# Side-chain recognition at the surface of a GNAT acetyltransferase

The target was RBAM_038050, a GNAT-family acetyltransferase from Bacillaceae, or possibly one domain of it. The binder was a 70-residue miniprotein.

Target sequence: MYIRRLTASDTQPYSNIRLEALKDHPDAFAVSHNEEKEWLPEKFKARIEADNAIMLGAFEKDRLIGIIKISKQPLYKLRHIAIIGSMYVSPEYRGSGAGKALMTKAISQAKKMKDTEQLHLSVTSTNEPGKKLCAQ

Starting binder sequence: SHKRPRFILPLDLSDEIIDLIIDILFDPDTGFLGDADKIEKKFKKLAKKNPKNPQLKEALKNFKKMMENQ

In silico complex, binder last:
């Protein structure tokens, strides 16, 4: 297993795992699986190439099995913050260490970002058993 | 309007402490963020094992304060 930044060449596997995430966690995202399954590849590519974010992928034998996003806030007062979002690992690879490896790499990337002093992570409330949200 | 607590991880912590915190946050079933009760139990256990490590005590305090604001 290895972790790397996604590029435009990863658009198709990214769209596949993103659509899997929306199906697995339908209440976690503003956009539904039914909406994003109609997206042209260019929309998924644009998300990968967003200037304010780094999309990381976990790969097992060249299969994309997990994703995490690190994003920066555009406002100057918020320049000390990086946000973790879009965290997902395919069910077949849960318990494999992919989630830890993704987070470890994301923290390493955030330390290299200019002015960044802290990382913000969403934590799931347990008042609704069985729901785990990966953030927007 | 979605009000989710956010755990704040200061990046000036030592690499050793950050790695320990990642282990606490890790949930093998989802690949990252675990149940809040499980996370708190892991923090308490780790802080007890490392009584000379004030960064772990502070991380636990910050996690509990964040969860109280729900």
């Amino acid at each position: 297993m290895y972790i790397r930044r996604l590029t435009a060449s990863d658009t198709q596997p990214y769209s596949n795992i993103r659509l899997e995430a929306l199906k697995d966690h339908p209440d976690a995202f503003a956009v539904s699986h039914n909406e994003e399954k109609e997206w042209l590849p260019e929309k998924f590519k644009a998300r990968i190439e967003a200037d304010n974010a780094i999309m990381l992928g976990a790969f097992e034998k060249d299969r994309l099995i997990g994703i995490i996003k690190i994003s920066k806030q555009p406002l100057y007062k918020l320049r000390h913050i990086a946000i973790i979002g879009s965290m997902y690992v395919s069910p077949e690879y849960r318990g494999s260490g992919a989630g830890k490896a993704l987070m470890t790499k994301a923290i390493s990337q955030a330390k290299k970002m200019k002015d960044t002093e802290q990382l913000h992570l969403s934590v799931t409330s347990t008042n609704e058993p069985g729901k785990k949200l990966c953030a927007q | 309007s979605h009000k989710r607590p956010r755990f704040i991880l200061p990046l000036d912590l030592s690499d050793e402490i950050i790695d320990l915190i990642i282990d606490i946050l890790f949930d093998p079933d989802t690949g990252f963020l675990g149940d809040a009760d499980k996370i708190e139990k892991k923090f308490k256990k780790l802080a007890k094992k490392n009584p000379k490590n004030p960064q772990l005590k502070e991380a636990l305090k910050n996690f509990k304060k964040m969860m109280e604001n729900q």

The site combined a target strand, Leu119 to Ser122, with a helix bearing Lys100, Met103 and Ile107, and the loops around them. The starting binder paired its own strand with the target's and laid its first helix against the target helix. All structures and binding effects described here were computed, and none was measured. Each variant was made from, and compared with, the best design so far, called the template.

## Arginine in place of Phe32

Binder Phe32, in a loop, packed against the target's Met87 and Leu121. Putting arginine there was expected to enhance affinity, and the variant became the template. The binder shifted, and Arg32 lay against target His25, Ala28, Phe29 and Tyr88 while hydrogen-bonding to the backbone of Met87. A long side chain with a polar tip probably suited these loops, which offered both rings to pack on and hydrogen-bond partners.

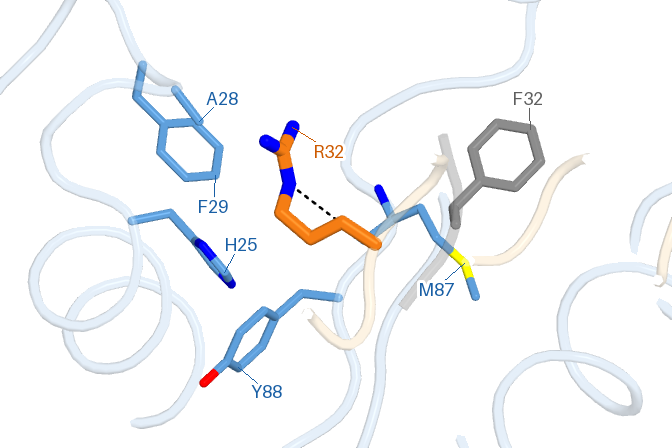
Arginine in place of Phe32 near target His25, Ala28, Phe29, Met87 and Tyr88, with the old binder laid onto the new pose, the old side chain gray, the new one orange and target residues blue. In every panel, a dashed line is a polar contact in that particular model; the text goes by what most predictions agree on, which may be fewer bonds.

## Leucine in place of Pro28

In the same binder loop, Pro28 only grazed target Arg94. Leucine at this position was expected to reduce affinity and was not kept. Leu28 made a backbone hydrogen bond with target Gly95, so the contacts did not explain the loss. Proline's ring restricts the backbone and may have helped hold the loop in shape.

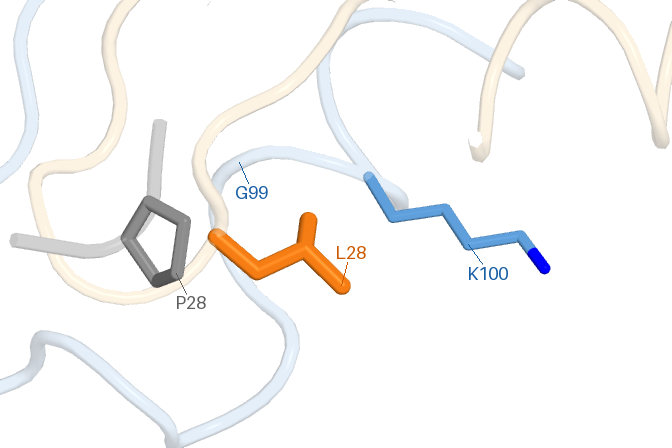
Leucine in place of Pro28, with target Gly99 and Lys100.

## Glutamate in place of Asp37, asparagine in place of Gln70

Binder Asp37, in the second helix, lightly touched target Thr126, and the terminal Gln70 hydrogen-bonded to target Ser125. With glutamate and asparagine in their respective places, expected affinity was about the same, and the template stood. Glu37 now bonded to Ser125, while the shorter Asn70 made no lasting contact. One donor or acceptor may simply have stood in for another.

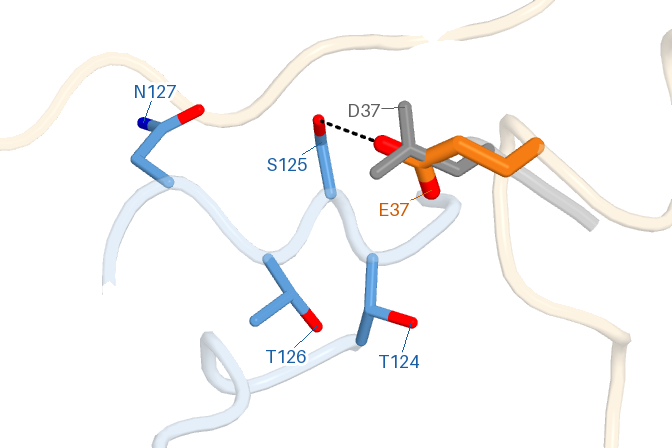
Glutamate in place of Asp37, with target Thr124, Ser125, Thr126 and Asn127.

## Alanine in place of Pro5, glutamate in place of Asp29

Just ahead of the binder strand, Pro5 brushed target Leu121, Ser122 and Val123, while binder Asp29 made a backbone hydrogen bond to target Arg94. Substituting alanine and glutamate, respectively, was expected to make little difference to affinity, and neither was retained. Ala5 formed a backbone bond with target Val123, and Glu29 kept the bond to Arg94. Such main-chain contacts can often survive a change of side chain.

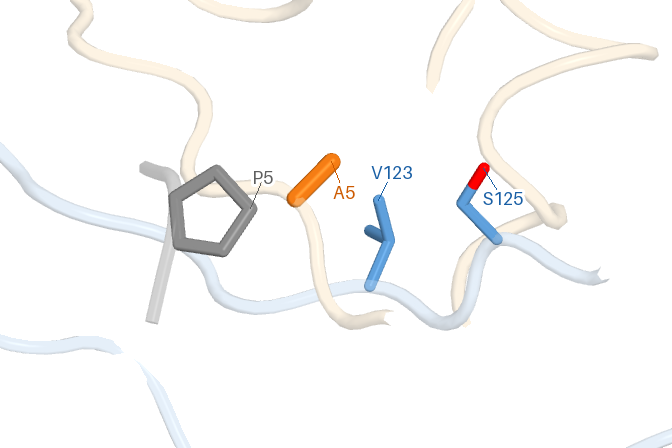
Alanine in place of Pro5 near target Val123 and Ser125, with the old binder laid onto the new pose.

## Glutamate in place of Arg32, glutamine in place of Met66

Binder Arg32 lay among target His25, Ala28, Phe29 and Tyr88 and bonded to Met87; Met66, in the third helix, packed on target Val123. The variant with Glu32 and Gln66 was expected to bind about as well as the template, which was retained. Glu32 packed on and hydrogen-bonded to target His25, and Gln66 had no steady partner. Tolerance of the reversed charge suggested that hydrogen bonding mattered more at position 32 than positive charge, although the second mutation clouded the comparison.

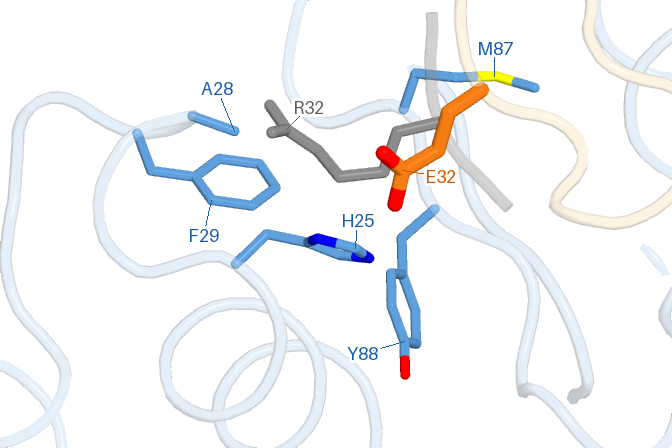
Glutamate in place of Arg32, with target His25, Ala28, Phe29, Met87 and Tyr88.

## Arginine in place of Asp19, leucine in place of Asp23

Asp19 and Asp23, a turn apart on the binder's first helix, both formed salt bridges with target Lys100. Replacing them with arginine and leucine, respectively, was expected to reduce affinity, and the pair was discarded. Arg19 scarcely reached target Thr104 and Ile107, while Leu23 only packed on the lysine. The binder moved, and its Phe26 left target Val89 and Gly99. Removing the acids and adding a positive charge near Lys100 was the likely cost.

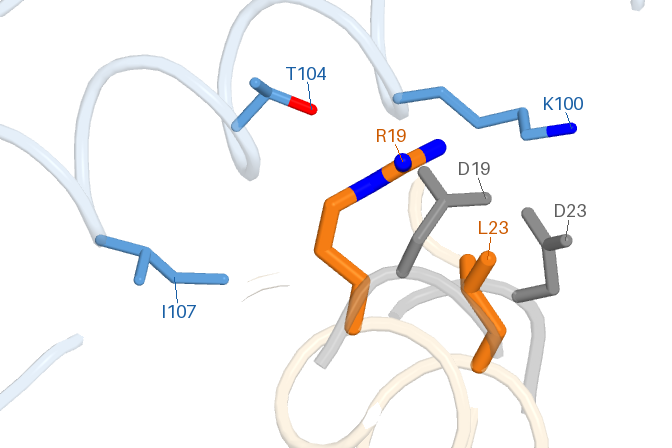
Arginine in place of Asp19 and leucine in place of Asp23, with target Lys100, Thr104 and Ile107.

## Threonine in place of Arg6, methionine in place of Ile39

On the binder strand, Arg6 packed against target Ile83, His120 and Leu121; in the second helix, Ile39 packed against target Val123. Threonine at position 6 and methionine at 39 were together expected to enhance affinity, and both entered the template. Thr6 kept only His120, and Met39 still rested on Val123, so added contacts did not account for the gain. Threonine's preference for strands or methionine's flexibility may have helped, but neither was tested alone.

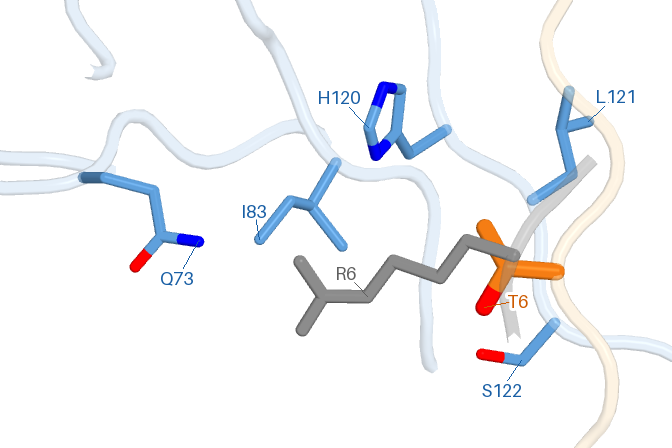
Threonine in place of Arg6, with target Gln73, Ile83, His120, Leu121 and Ser122.

## Glutamine in place of Leu25

Leu25, in the binder's first helix, made only glancing contact with target Met103 and Leu121. Glutamine there was expected to reduce affinity sharply, and leucine stayed. Gln25 touched the same residues just as lightly. Its amide was probably left among nonpolar groups without hydrogen-bond partners, which could have disturbed the interface or the binder's own core.

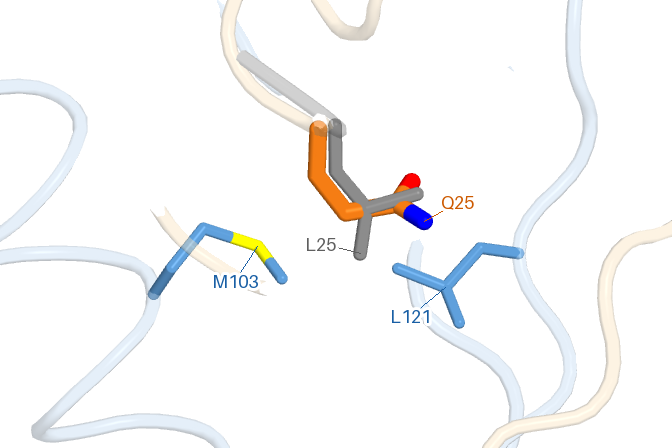
Glutamine in place of Leu25, with target Met103 and Leu121.

## Arginine in place of Leu11, leucine in place of Ile18

In the loop after the binder strand, Leu11 packed on target Ala110, Lys111 and Thr116 through Leu119, with a backbone bond to Glu117. Ile18, in the first helix, packed on target Ile107. Introducing Arg11 and Leu18 was expected to enhance affinity, and this variant became the template.

Both new residues made only marginal contact, Arg11 with Glu117 and Leu18 with Ile107, and binder Asp15 lost its salt bridge to target Lys111. However, binder Leu25 now packed on target Met103 and Leu121, and binder Asp19 on target Lys100. A better seating of the helix may have outweighed the losses.

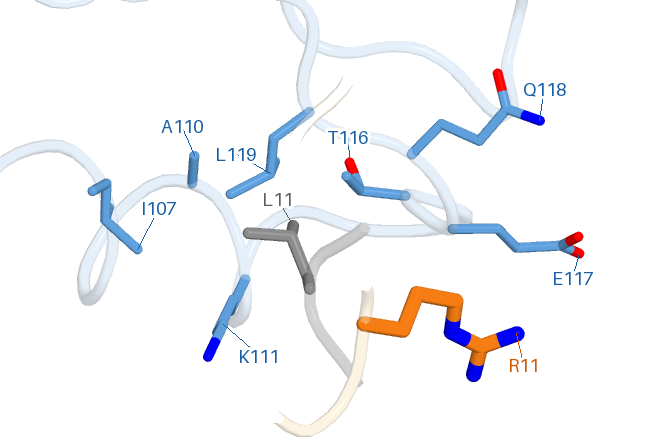
Arginine in place of Leu11, with target Ile107, Ala110, Lys111, Thr116, Glu117, Gln118 and Leu119.

## Valine in place of Pro5, leucine in place of Arg11

Binder Pro5 now packed on target Val123 and Ser125, with a backbone bond to Val123, while Arg11 skimmed target Glu117. Valine at position 5 with leucine at 11 was expected to reduce affinity, so the template was unchanged. Val5 kept only the backbone bond. Leu11 recovered its broad contacts, but binder Leu25 lost its packing on target Met103. Filling the patch around position 11 may have come at the helix's expense, though valine could also have contributed.

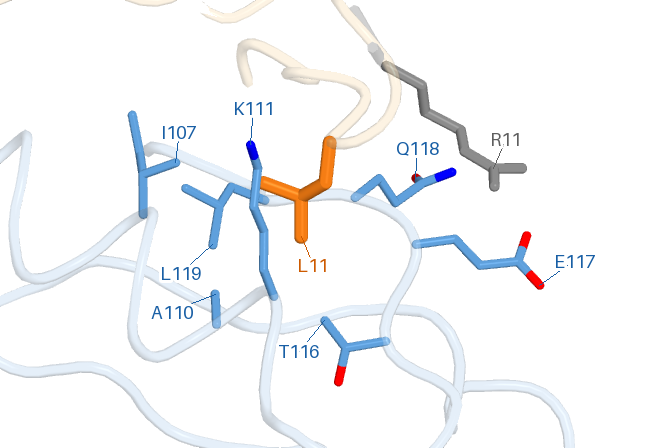
Leucine in place of Arg11, with target Ile107, Ala110, Lys111, Thr116, Glu117, Gln118 and Leu119.

## Serine in place of Thr30

The binder's loop residue Thr30 made backbone hydrogen bonds to target His25 and Arg94 and packed against His25. With serine instead, affinity was expected to fall, and threonine was kept. Ser30 preserved the bonds but not the packing, and binder Leu9 moved from target Ile107 and Leu119 to Leu121. Threonine's methyl group probably helped seat the loop against the histidine.

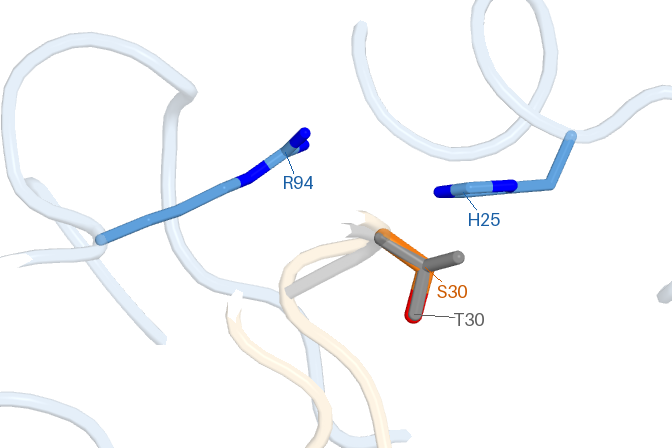
Serine in place of Thr30, with target His25 and Arg94.

## Serine in place of Lys3, glutamate in place of Asp37

Lys3, near the binder's amino terminus, had no steady target contact, whereas Asp37 now hydrogen-bonded to target Thr126. Changing them to serine and glutamate, respectively, left expected affinity essentially level, and neither was adopted. Ser3 remained unengaged, and Glu37 packed on target Asn127. This polar target loop again appeared to accommodate either acid.

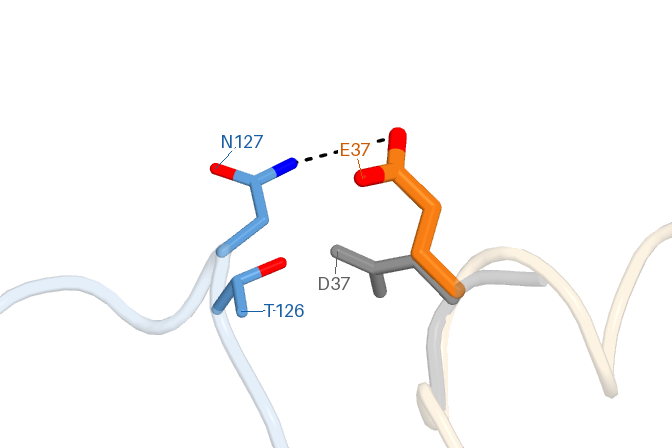
Glutamate in place of Asp37, with target Thr126 and Asn127.

## Serine in place of Lys3

Serine was also tried alone at binder Lys3, which had no stable partner on the target. No appreciable effect on affinity was expected, and the template remained. Ser3 found no partner either, consistent with a position outside the interface.

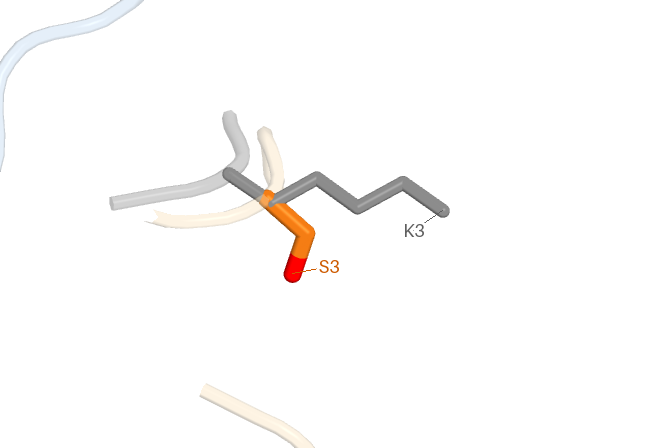
Serine in place of Lys3, with no target residue close enough to be drawn.

## Leucine in place of Arg11, glutamate in place of Asp35

Binder Arg11 just reached target Glu117, and the loop residue Asp35 packed on target Thr126 and bonded to its backbone. The combination of Leu11 and Glu35 was expected to reduce affinity and was set aside. Leu11 again filled its former patch, while binder Leu25 lost its packing on target Met103 and Leu121. Glu35 only brushed target Thr124 and Thr126. Either the loosened helix or the lost bond could have been responsible.

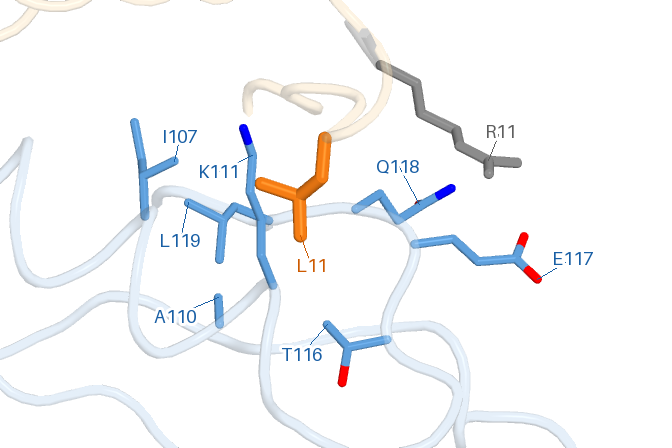
Leucine in place of Arg11, with target Ile107, Ala110, Lys111, Thr116, Glu117, Gln118 and Leu119.

## Leucine in place of Phe7, isoleucine in place of Leu9

Binder Phe7 and Leu9 paired through their backbones with target Leu121 and Leu119, and Leu9 also packed on Ile107 and Leu119. With Leu7 and Ile9, a large drop in affinity was expected, and both were rejected. The backbone bonds survived, but Ile9 packed on target Leu121 instead, which binder Leu25 no longer did. Losing the aromatic ring or moving the side-chain branch probably upset a close hydrophobic fit.

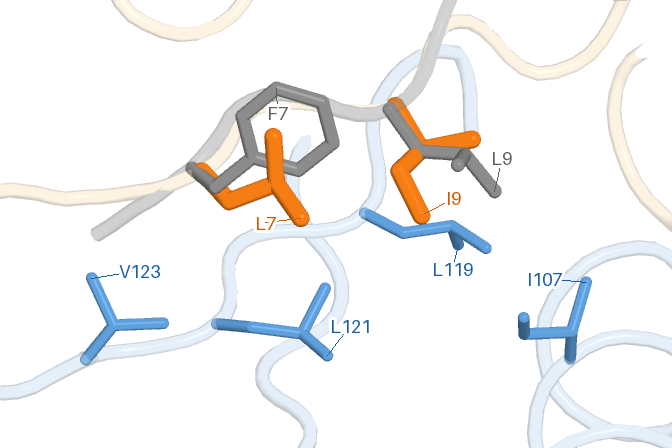
Isoleucine in place of Leu9 and leucine in place of Phe7, with target Ile107, Leu119, Leu121 and Val123.

## Lysine in place of Ile8, glutamate in place of Asp35

On the binder strand, Ile8 packed against target His120, while Asp35 rested on target Thr126 and bonded to its backbone. Lysine at position 8 with glutamate at 35 was expected to reduce affinity, and the template was kept. Lys8 touched target Gln118 and His120, and Glu35 still packed on and bonded to Thr126, so these contacts offered little explanation. Lysine's weaker preference for strands, or a poorer fit of the longer acid, may have contributed.

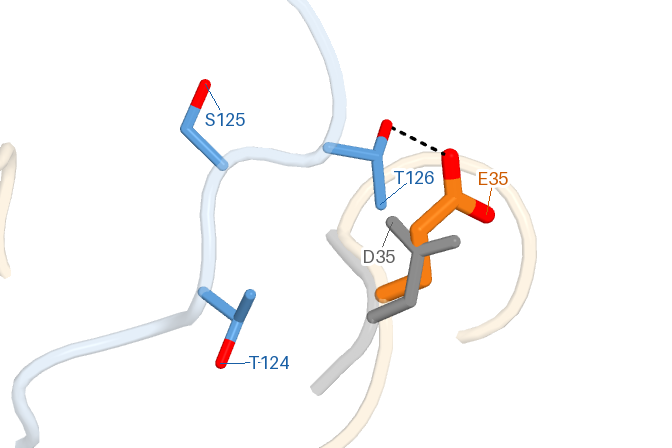
Glutamate in place of Asp35, with target Thr124, Ser125 and Thr126.

## The final design

The best design carried threonine in place of Arg6, arginine in place of Leu11, leucine in place of Ile18, arginine in place of Phe32 and methionine in place of Ile39. Together they were expected to enhance affinity greatly over the starting binder, and the interface was modelled with confidence.

Final binder sequence: SHKRPTFILPRDLSDEILDLIIDILFDPDTGRLGDADKMEKKFKKLAKKNPKNPQLKEALKNFKKMMENQ

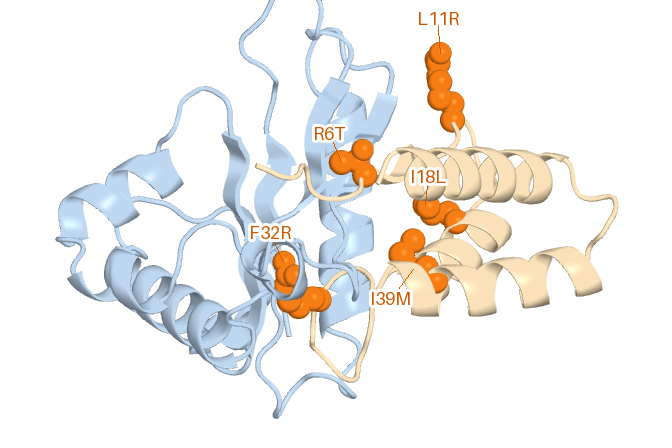
The whole final complex, with the target pale blue, the binder pale orange and the side chains that differ from the start as orange spheres.

## What the target asked of a binder

The predictions favored backbone pairing from binder positions 5, 7 and 9 to target Val123, Leu121 and Leu119, supported by well-fitted hydrophobic side chains. Binder Leu9, Ile22, Leu25, Phe26 and Leu33 covered the nonpolar surface around target Met87, Met103, Ile107 and Leu119, and Met39 and Met66 rested on Val123. Glutamine at position 25 and the joint replacement of Phe7 and Leu9 were the changes most clearly to avoid.

Around that core, the predictions favored acidic side chains facing target Lys100, proline at binder position 28, threonine at 30 and a long polar residue at 32, near target His25. Variants with leucine restored at 11 or glutamate at 35 fared worse, though neither mutation was tested alone. Binder positions 3 and 37 tolerated the polar substitutions tried. Overall, the predictions favored a snug fit at the center of the site over additional contacts at its edge.